The target is elongation factor 1-beta from Archaeoglobus fulgidus: MGSVMMKIRVMPSDVDVDLNEVLEKIKNIQMEGVEIRDSAIQPIAFGLKAIVLMAVMPDMEGIGDRYIEEIGKIEGVESVEIEDMELL

The starting design is an antibody Fv: VH: QVQLVQSGAEVKKPGSSVKVSCKASGGTLAIFIDSWVRQAPGQGLEYLGWIYNPKLTTKYNEKFKGRVTITADKSTSTAYMELSSLRSEDTAVYYCARHILWSPSGLDDAEYWGQGTMVTVSS VL: DVVMTQSPLSLPVTLGQPASISCRSSQSLLADNGDNFLYWFQQRPGQSPRRLIYKASNRDSGVPDRFSGSGSGTDFTLKISRVEAEDVGVYYCMQLFTENPTFGQGTKLEIK

In silico complex, binder last:
């Protein structure tokens, strides 16, 4: 069974969203086989920031989409975008 | 492709207010900032402030201390900048600009400018 | 506020020769991911500003490849490899690292 690495970008809904709190909620998502390998809060422009994640999960149908959906439910998240995807 | 069209030139007396509009067309669903920049005759560029489209939160250049109000109307795709308590040194061309922060089409970092609005403040 | 300092402020250039414009910021514009939040604009006489370069070194679509940006941290350069008559105008650097964007003073490029 192979693994997939996904680079994920999380955009806030507002300039004052506490992205550290959002990141902690992302880290607390319980999904079997999903592991955050790396994370950062990066500036975008105008002092606005976003979360960038490197997540590894089983190469299984639907697991990536469910993970993205769970992140999107977090208060303060406006969008969740897959920037890159790699089979490991 | 986004086009930004601004309202027409205005002549104002000192102490009054001006409200400049900036209508966007041809855009797609995106997360963006609309900013306002002015340029006095023969001078450089100066930011006034900006609005972040998801929740319409604003940030202002502190130099203008409550004289600037930036708003937006999502239903008409129009942003507004109002400058109050006008002085002769507020005579300038006022520009709106849109900076795309994220879009589903992948045109991140795209930037568009309006044509500018001349505001003249004179007695 | 981040102070952006351009040099020179006036730049007469012979057609076909290179031109170089310097921009220095009062604080680093380098993010942890390696992006520099430094931007270059051209304003031709009577026109709106037009962005040429975003994030220090990336050319916008439709910008001729004779324009290039370089630098990192606090020191940045815009270069024009061979100046053409259409390049006349004022060039601005600008930072988007902070919530209060700031411009340099501008560099007026003229053909001598």
């Amino acid at each position: 069974m192979g693994s997939v690495m996904m680079k994920i970008r999380v955009m806030p809904s507002d300039v004052d969203v506490d992205l550290n709190e959002v990141l902690e909620k992302i880290k607390n998502i319980q999904m079997e086989g999903v592991e955050i390998r790396d994370s950062a809060i990066q500036p975008i422009a105008f002092g606005l920031k976003a979360i960038v994640l490197m997540a590894v999960m089983p190469d299984m149908e639907g697991i990536g989409d469910r993970y993205i959906e769970e992140i999107g439910k977090i208060e303060g998240v406006e969008s969740v975008e897959i920037e890159d995807m790699e089979l490991l | 492709q986004v086009q930004l069209v601004q309202s027409g030139a205005e002549v104002k007396k000192p102490g009054s207010s001006v409200k400049v509009s900036c209508k966007a067309s041809g855009g797609t669903l995106a997360i963006f900032i609309d900013s306002w920049v002015r340029q006095a005759p023969g001078q450089g560029l100066e930011y006034l402030g900006w609005i972040y489209n998801p929740k319409l939160t604003t940030k202002y250049n502190e130099k203008f201390k409550g004289r600037v109000t930036i708003t937006a109307d999502k239903s008409t795709s129009t942003a507004y900048m109002e400058l109050s308590s006008l002085r002769s040194e507020d005579t300038a061309v006022y520009y709106c600009a849109r900076h795309i922060l994220w879009s589903p089409s992948g045109l991140d970092d795209a930037e568009y400018w309006g044509q500018g609005t001349m505001v003249t403040v004179s007695s | 506020d981040v102070v952006m300092t351009q040099s020179p402020l006036s730049l007469p250039v012979t057609l076909g020769q290179p031109a170089s414009i310097s921009c220095r910021s009062s604080q680093s514009l380098l993010a942890d991911n390696g992006d520099n939040f430094l931007y270059w604009f051209q304003q031709r006489p009577g026109q709106s500003p037009r962005r040429l370069i975003y994030k220090a070194s990336n050319r916008d679509s439709g910008v001729p490849d004779r324009f290039s940006g370089s630098g990192s941290g606090t020191d940045f350069t815009l270069k024009i490899s061979r100046v053409e008559a259409e390049d006349v105008g004022v060039y601005y650097c600008m930072q988007l690292f902070t919530e209060n964007p700031t411009f340099g003073q501008g560099t007026k490029l003229e053909i001598k």

The site spans the target's Q42 to L48, with F46 in a loop, its M11 to D16, and a strand bearing E78, S79 and E81. Binder residues are marked VH or VL; unmarked residues are the target's. Numbering is sequential along each chain, without an antibody scheme. All structures and outcomes are computed predictions about the interface, and none is measured. Each variant is built on and compared with the incumbent, the best design so far.

Variant 1 combines VH W50I, VL F37W and VL F97N. VH W50 rests against V15 and F46, VL F37 covers P43 to A45, and VL F97 touches P43. The variant is predicted to bind more weakly than the start. VH I50 loses V15, VL W37 loses A45, and VL N97 finds no steady partner, so thinner hydrophobic cover is the likely cost.

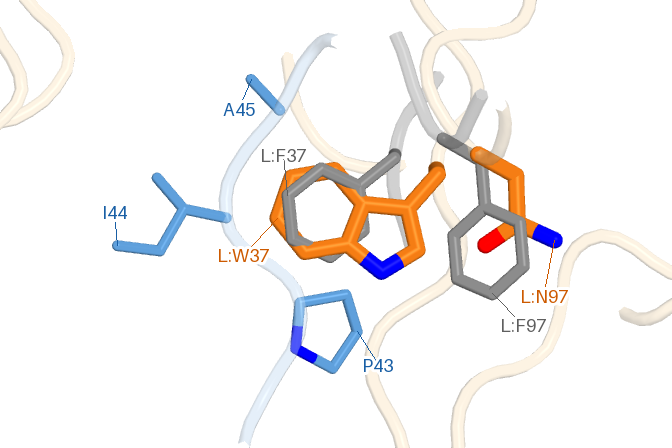
VL F37W and VL F97N beside P43, I44 and A45, with old side chains gray, new ones orange and target residues blue. Throughout, dashed lines are the polar contacts of just the one model drawn; the text counts only contacts that most of the models share.

Variant 2 makes VH K55T, VH H99W and VH L101W. The lysine touches S13 and D14, the histidine F46, and the leucine I44. It scores far below the incumbent. VH T55 hydrogen-bonds to the S13 backbone, VH W99 keeps F46, and VH W101 adds M11 and L48. However, VH D108 nears the like-charged E83 and VH K59 loses its salt bridge to D16, suggesting that the added bulk shifts the fit.

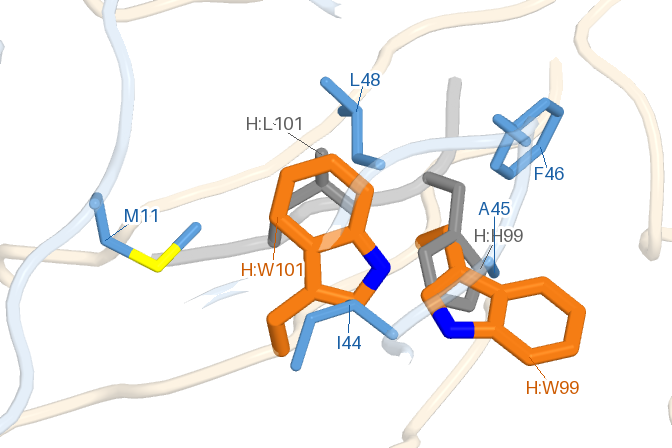
VH L101W and VH H99W with M11, I44, F46 and L48.

Variant 3 has VH K55G beside S13 and D14, VH H99K at F46, and VH D108P at a position without steady contact. Predicted binding is about unchanged. VH G55 makes a backbone hydrogen bond with S13 and VH K99 adds A45, perhaps offsetting the lost backbone bond between VL T98 and G47.

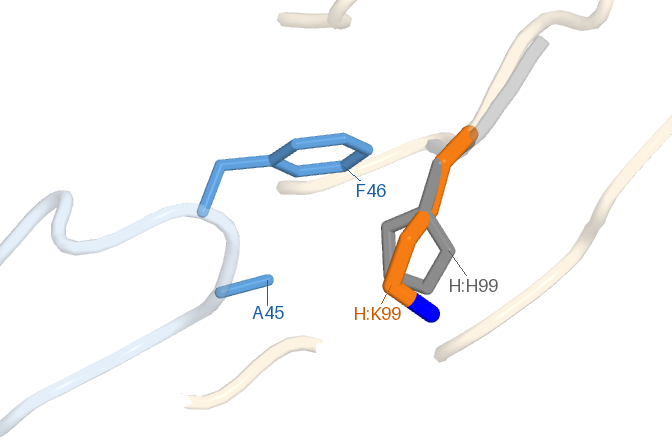
VH H99K with A45 and F46.

Variant 4 joins VH Y52N, VH P54E, VL L96W and VL F97V. The tyrosine hydrogen-bonds to the P12 backbone and lies against S13 to V15 and L48; the proline touches S13 and E78. The VL pair covers P43, A45 and F46. The set is computed to be strongly unfavorable. No reliable pose emerges, so new contacts cannot be read, though shrinking the tyrosine and placing an acid near E78 are plausible liabilities.

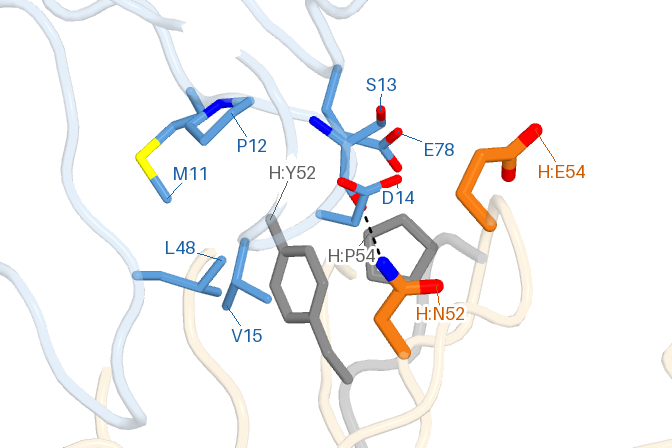
VH Y52N and VH P54E with P12 to V15, L48 and E78.

Variant 5 brings VH W50V at V15 and F46, VH P54T at S13 and E78, and VL E99N, where the glutamate only grazes F46 and G47. It is predicted to bind much more weakly. VH T54 hydrogen-bonds to the S13 backbone, but VH V50 misses V15 and VH Y52 loses its bond to P12. Without the indole and the rigid proline, CDR-H2 may seat poorly.

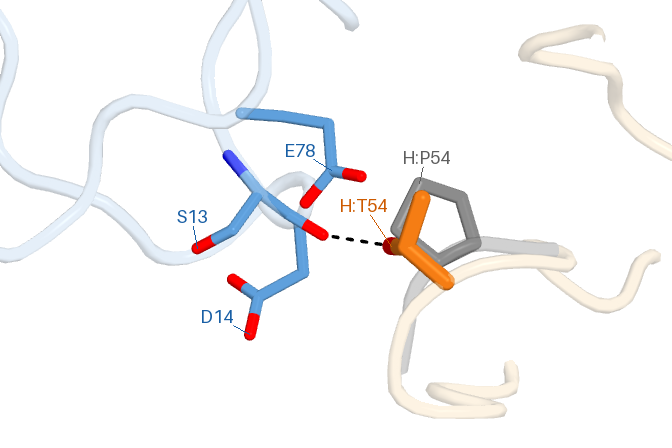
VH P54T with S13, D14 and E78.

Variant 6 makes VH I31K, VH T57L and VL L96M. The isoleucine touches M11 and E78, the threonine hydrogen-bonds to D14, and the leucine meets A45 and F46. It probably scores below the incumbent. VH K31 trades its packing for a salt bridge to E81, VH L57 cannot supply the side-chain hydrogen bond, and VL M96 loses A45. The new charge pair may not repay these losses.

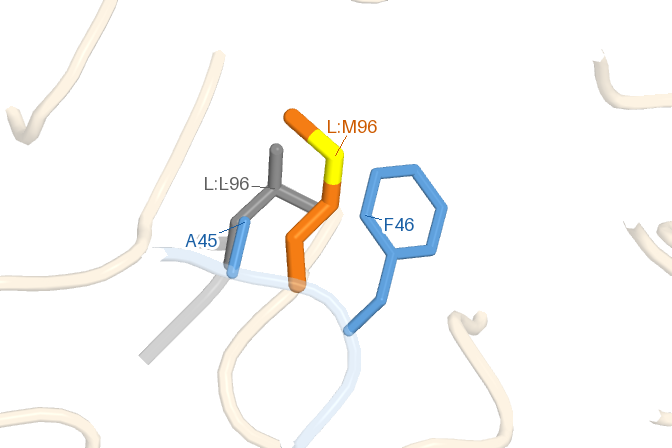
VL L96M with A45 and F46.

Variant 7 edits around F46: VH H99K and VL L96D replace residues packed against it, and VL E99A one that merely brushes it. It scores slightly above the start and becomes the incumbent. VH K99 adds A45, while VL D96 keeps its packing and gains hydrogen bonds to the F46 and G47 backbone. These may supply the small gain, though no edit is isolated.

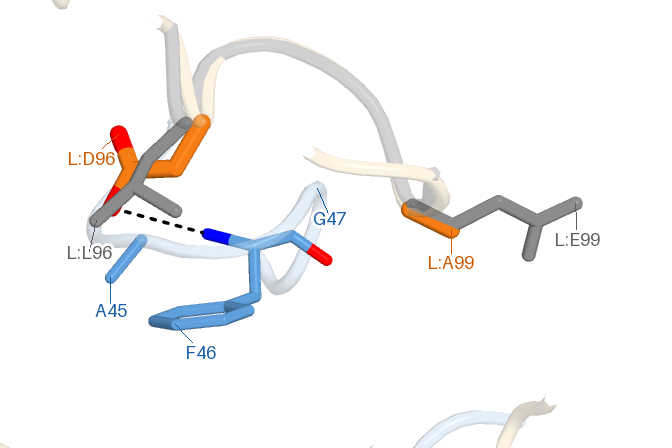
VL L96D and VL E99A with A45, F46 and G47.

Variant 8 pairs the reversions VH K99H and VL D96L, both at A45 and F46, with VH T58P and VL D32S, where neither old residue has a steady contact. It is predicted to bind more tightly, and all four edits carry forward. VH P58 and VL S32 also lack steady contacts, but VH I33 and VH W50 now reach L48. Proline may stiffen CDR-H2, and shedding an acid may suit this acidic target; the edited residues' own contacts do not explain the gain.

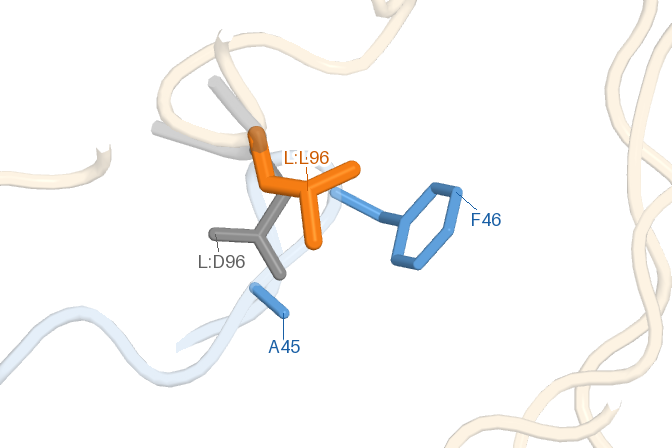
VL D96L with A45 and F46.

Variant 9 carries VH W50I, VH T57Y and VH W102H. VH W50 now spans V15, F46 and L48, VH T57 hydrogen-bonds to D14, and VH W102 leans on E81. The result scores far below the incumbent. VH Y57 and VH H102 form hydrogen bonds to D16 and E81 respectively, but VH I50 retains only F46. Added polar bonds apparently cannot replace the indole's broad cover.

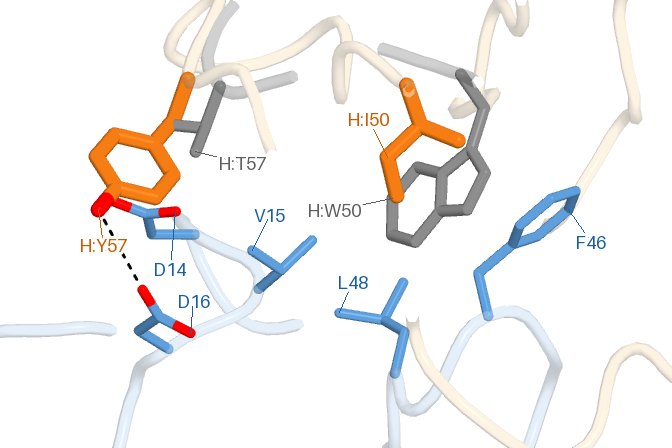
VH T57Y and VH W50I with D14 to D16, F46 and L48.

Variant 10 makes VH I33V at F46 and L48, VH D109N where there is no steady contact, and the reversion VL A99E at the fringe of F46 and G47. Computed to be slightly favorable, it becomes the incumbent. VH V33 keeps F46 and gives up L48, and the other two gain nothing, so the contacts leave the improvement unexplained.

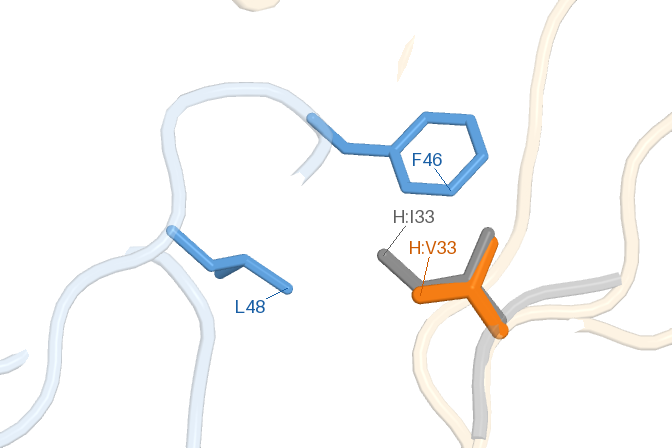
VH I33V with F46 and L48.

Variant 11 combines VH L29K, at a position lacking steady contact, with VH K55G at S13 and D14, VH W102Y at E81, and VL L96D at A45 and F46. It scores about level with the incumbent, which stays. VH G55, VH Y102 and VL D96 add hydrogen bonds, possibly balanced by VH W50 leaving L48 and VL F97 leaving P43.

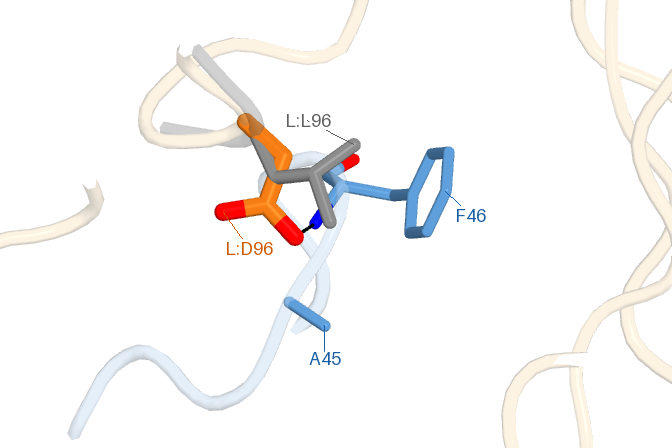
VL L96D with A45 and F46.

Variant 12 has VH T57Y, VH W102N and VL F37L. The threonine meets D14 and V15, the tryptophan E81, and the phenylalanine P43 and I44. The combination is computed to be unfavorable. VH N102 hydrogen-bonds to S79 and E81, but VH Y57 loses the bond to D14, and neither VL L37 nor VL F97 holds P43. Those losses probably outweigh the new polar contacts.

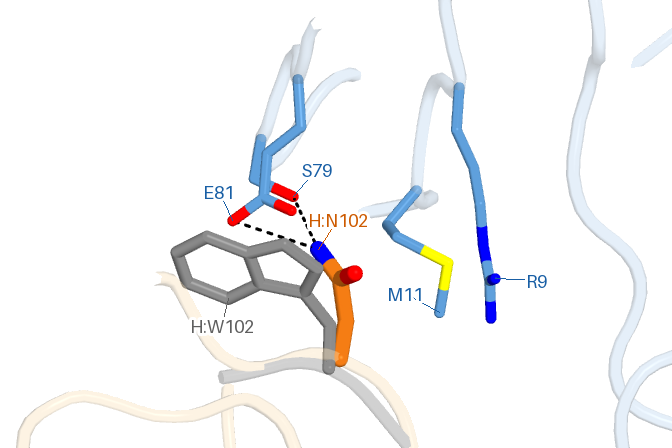
VH W102N with R9, M11, S79 and E81.

Variant 13 makes VH P54V at S13 and E78, VH H99K at F46, and VL T98D, where the backbone bonds to G47. It is predicted to bind far more weakly. VH V54 keeps the proline's partners, VH K99 adds A45, and VL D98 loses the G47 bond. Variant 3 tolerates that lysine and that lost bond, so suspicion falls on the missing proline ring or the added acid.

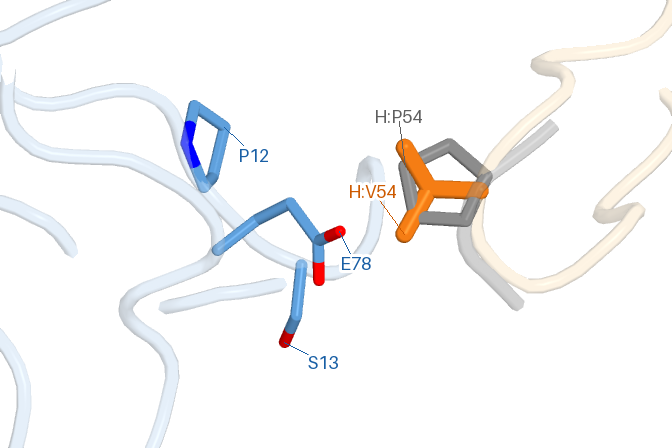
VH P54V with P12, S13 and E78.

Variant 14 brings together VH K55G at S13 and D14, VH H99K at F46, and VL L96D at A45 and F46. Predicted binding hardly moves, and the incumbent stays. Hydrogen bonds form to the backbone at S13, F46 and G47, while packing slips at S13, L48 and E78, apparently an even exchange.

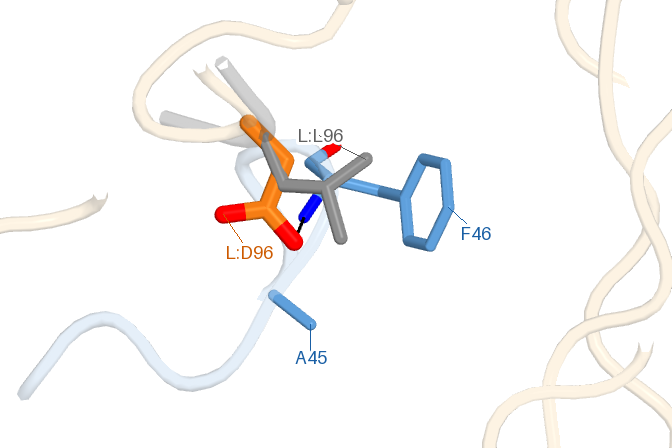
VL L96D beside A45 and F46.

Variant 15 carries VH Y52R, VH W102Y and VL F97N. The tyrosine bonds to P12 and covers D14, V15 and L48; the tryptophan touches E81 and the phenylalanine P43. It is computed to be strongly unfavorable. VH R52 bonds to the P12 and S13 backbone but misses V15, VH W50 loses V15 and L48, and VL N97 leaves P43. Since variant 11 tolerates VH Y102, the lost nonpolar packing is the likelier cause.

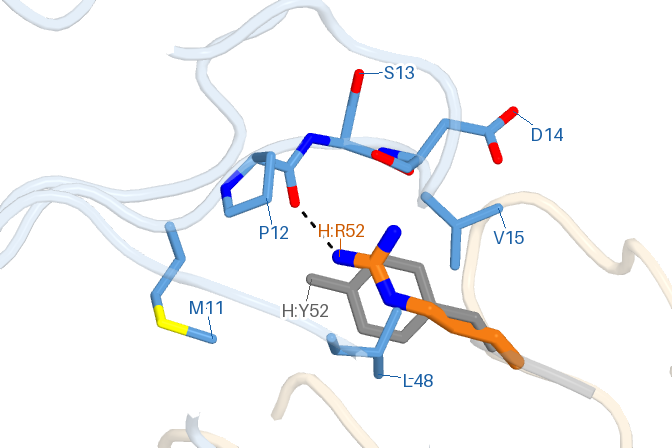
VH Y52R with P12 to V15 and L48.

Variant 16 makes VH W102H at E81, VL F37V at P43 and I44, and VL T98H at the backbone bond to G47. It scores about the same and is not kept. Both new VL residues only skim the target, while VH H102 hydrogen-bonds to E81 and reaches R9 and M11, which may compensate.

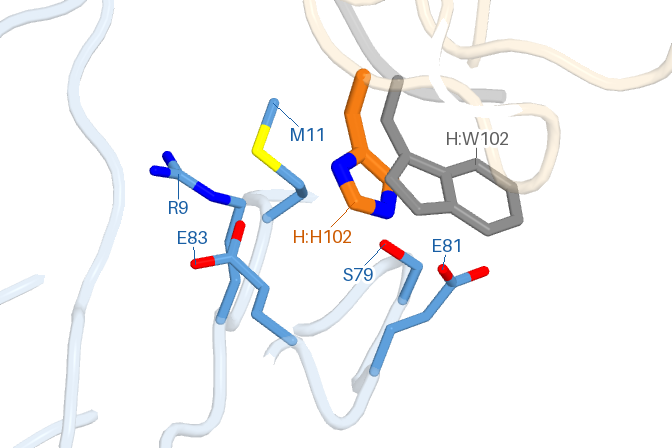
VH W102H with R9, M11 and E81.

Variant 17 edits CDR-H2 with VH P54S, VH K55N and VH K59W. The first two old residues together cover S13, D14 and E78, and VH K59 touches V15. Much weaker binding is predicted. VH N55 hydrogen-bonds to S13 and E78, but VH S54 leaves S13, VH W59 has no steady contact, and VH W50 loses L48. A loop loosened by removing proline would fit this pattern.

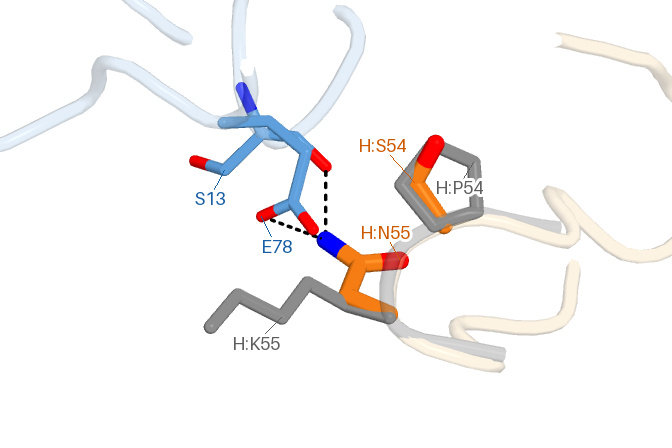
VH K55N and VH P54S with S13 and E78, the old binder overlaid on the new pose.

Variant 18 combines VH P54T at S13 and E78, VH K59L at V15, and VL F37I at P43 and I44. It scores far below the incumbent. Both VH positions keep their partners, and VH T54 adds a bond to the S13 backbone, but VL packing on Q42 to I44 thins. Variant 16 tolerates a smaller residue at VL 37, which again suggests the proline matters.

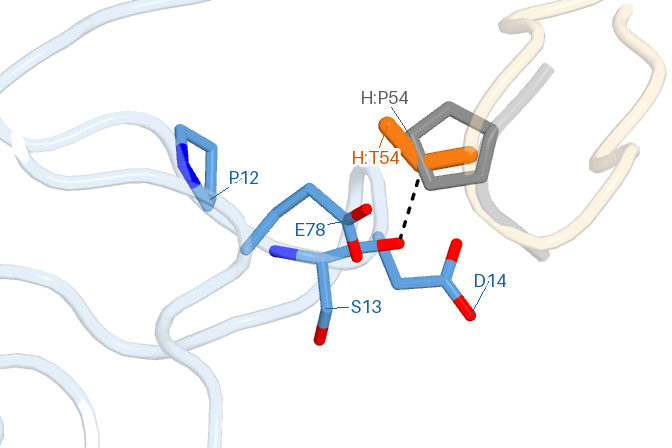
VH P54T with P12, S13, D14 and E78.

The best design overall is variant 10: VH: QVQLVQSGAEVKKPGSSVKVSCKASGGTLAIFVDSWVRQAPGQGLEYLGWIYNPKLTPKYNEKFKGRVTITADKSTSTAYMELSSLRSEDTAVYYCARHILWSPSGLDNAEYWGQGTMVTVSS VL: DVVMTQSPLSLPVTLGQPASISCRSSQSLLASNGDNFLYWFQQRPGQSPRRLIYKASNRDSGVPDRFSGSGSGTDFTLKISRVEAEDVGVYYCMQLFTENPTFGQGTKLEIK

It differs from the start by VH I33V, VH T58P, VH D109N and VL D32S, and is predicted to bind far more tightly, with a confidently modelled interface. Of these positions, only VH 33 steadily touches the target.

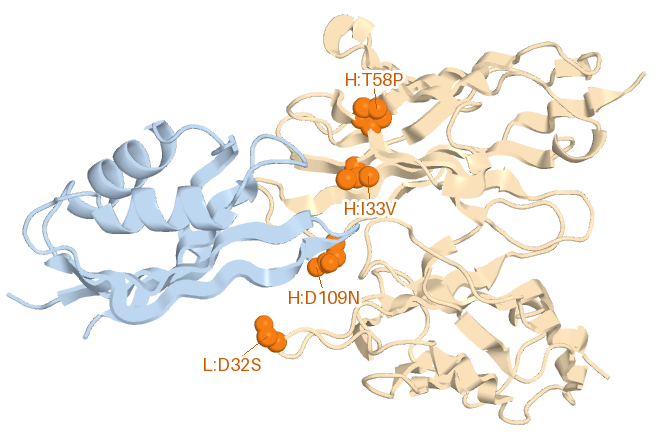
The final complex, target pale blue and binder pale orange, with side chains that differ from the start as orange spheres.

The predictions favor a largely nonpolar pocket around F46, built from VH V33, VH S35, VH W50, VH H99, VL L96 and VL P101. In CDR-H2 they favor broad aromatics at VH 50 and VH 52 to cover V15 and L48, proline at VH 54 beside S13 and E78, and a small hydrogen-bonding side chain at VH 57 for D14. Hydrophobic VH I31 and VH L101 cover M11, and phenylalanines at VL 37 and VL 97 suit P43. There is more latitude for glycine at VH 55, lysine at VH 99, tyrosine or histidine at VH 102, and aspartate at VL 96. Away from the contacts, proline at VH 58 and neutral residues at VL 32 and VH 109 accompany the predicted gains.

The predictions argue against crowding VH 99 and VH 101 with tryptophans, and against trading nonpolar cover for extra hydrogen bonds. Because edits always come in groups, each preference is an inference, but every variant that replaces VH W50, VH Y52 or VH P54 is predicted to bind more weakly.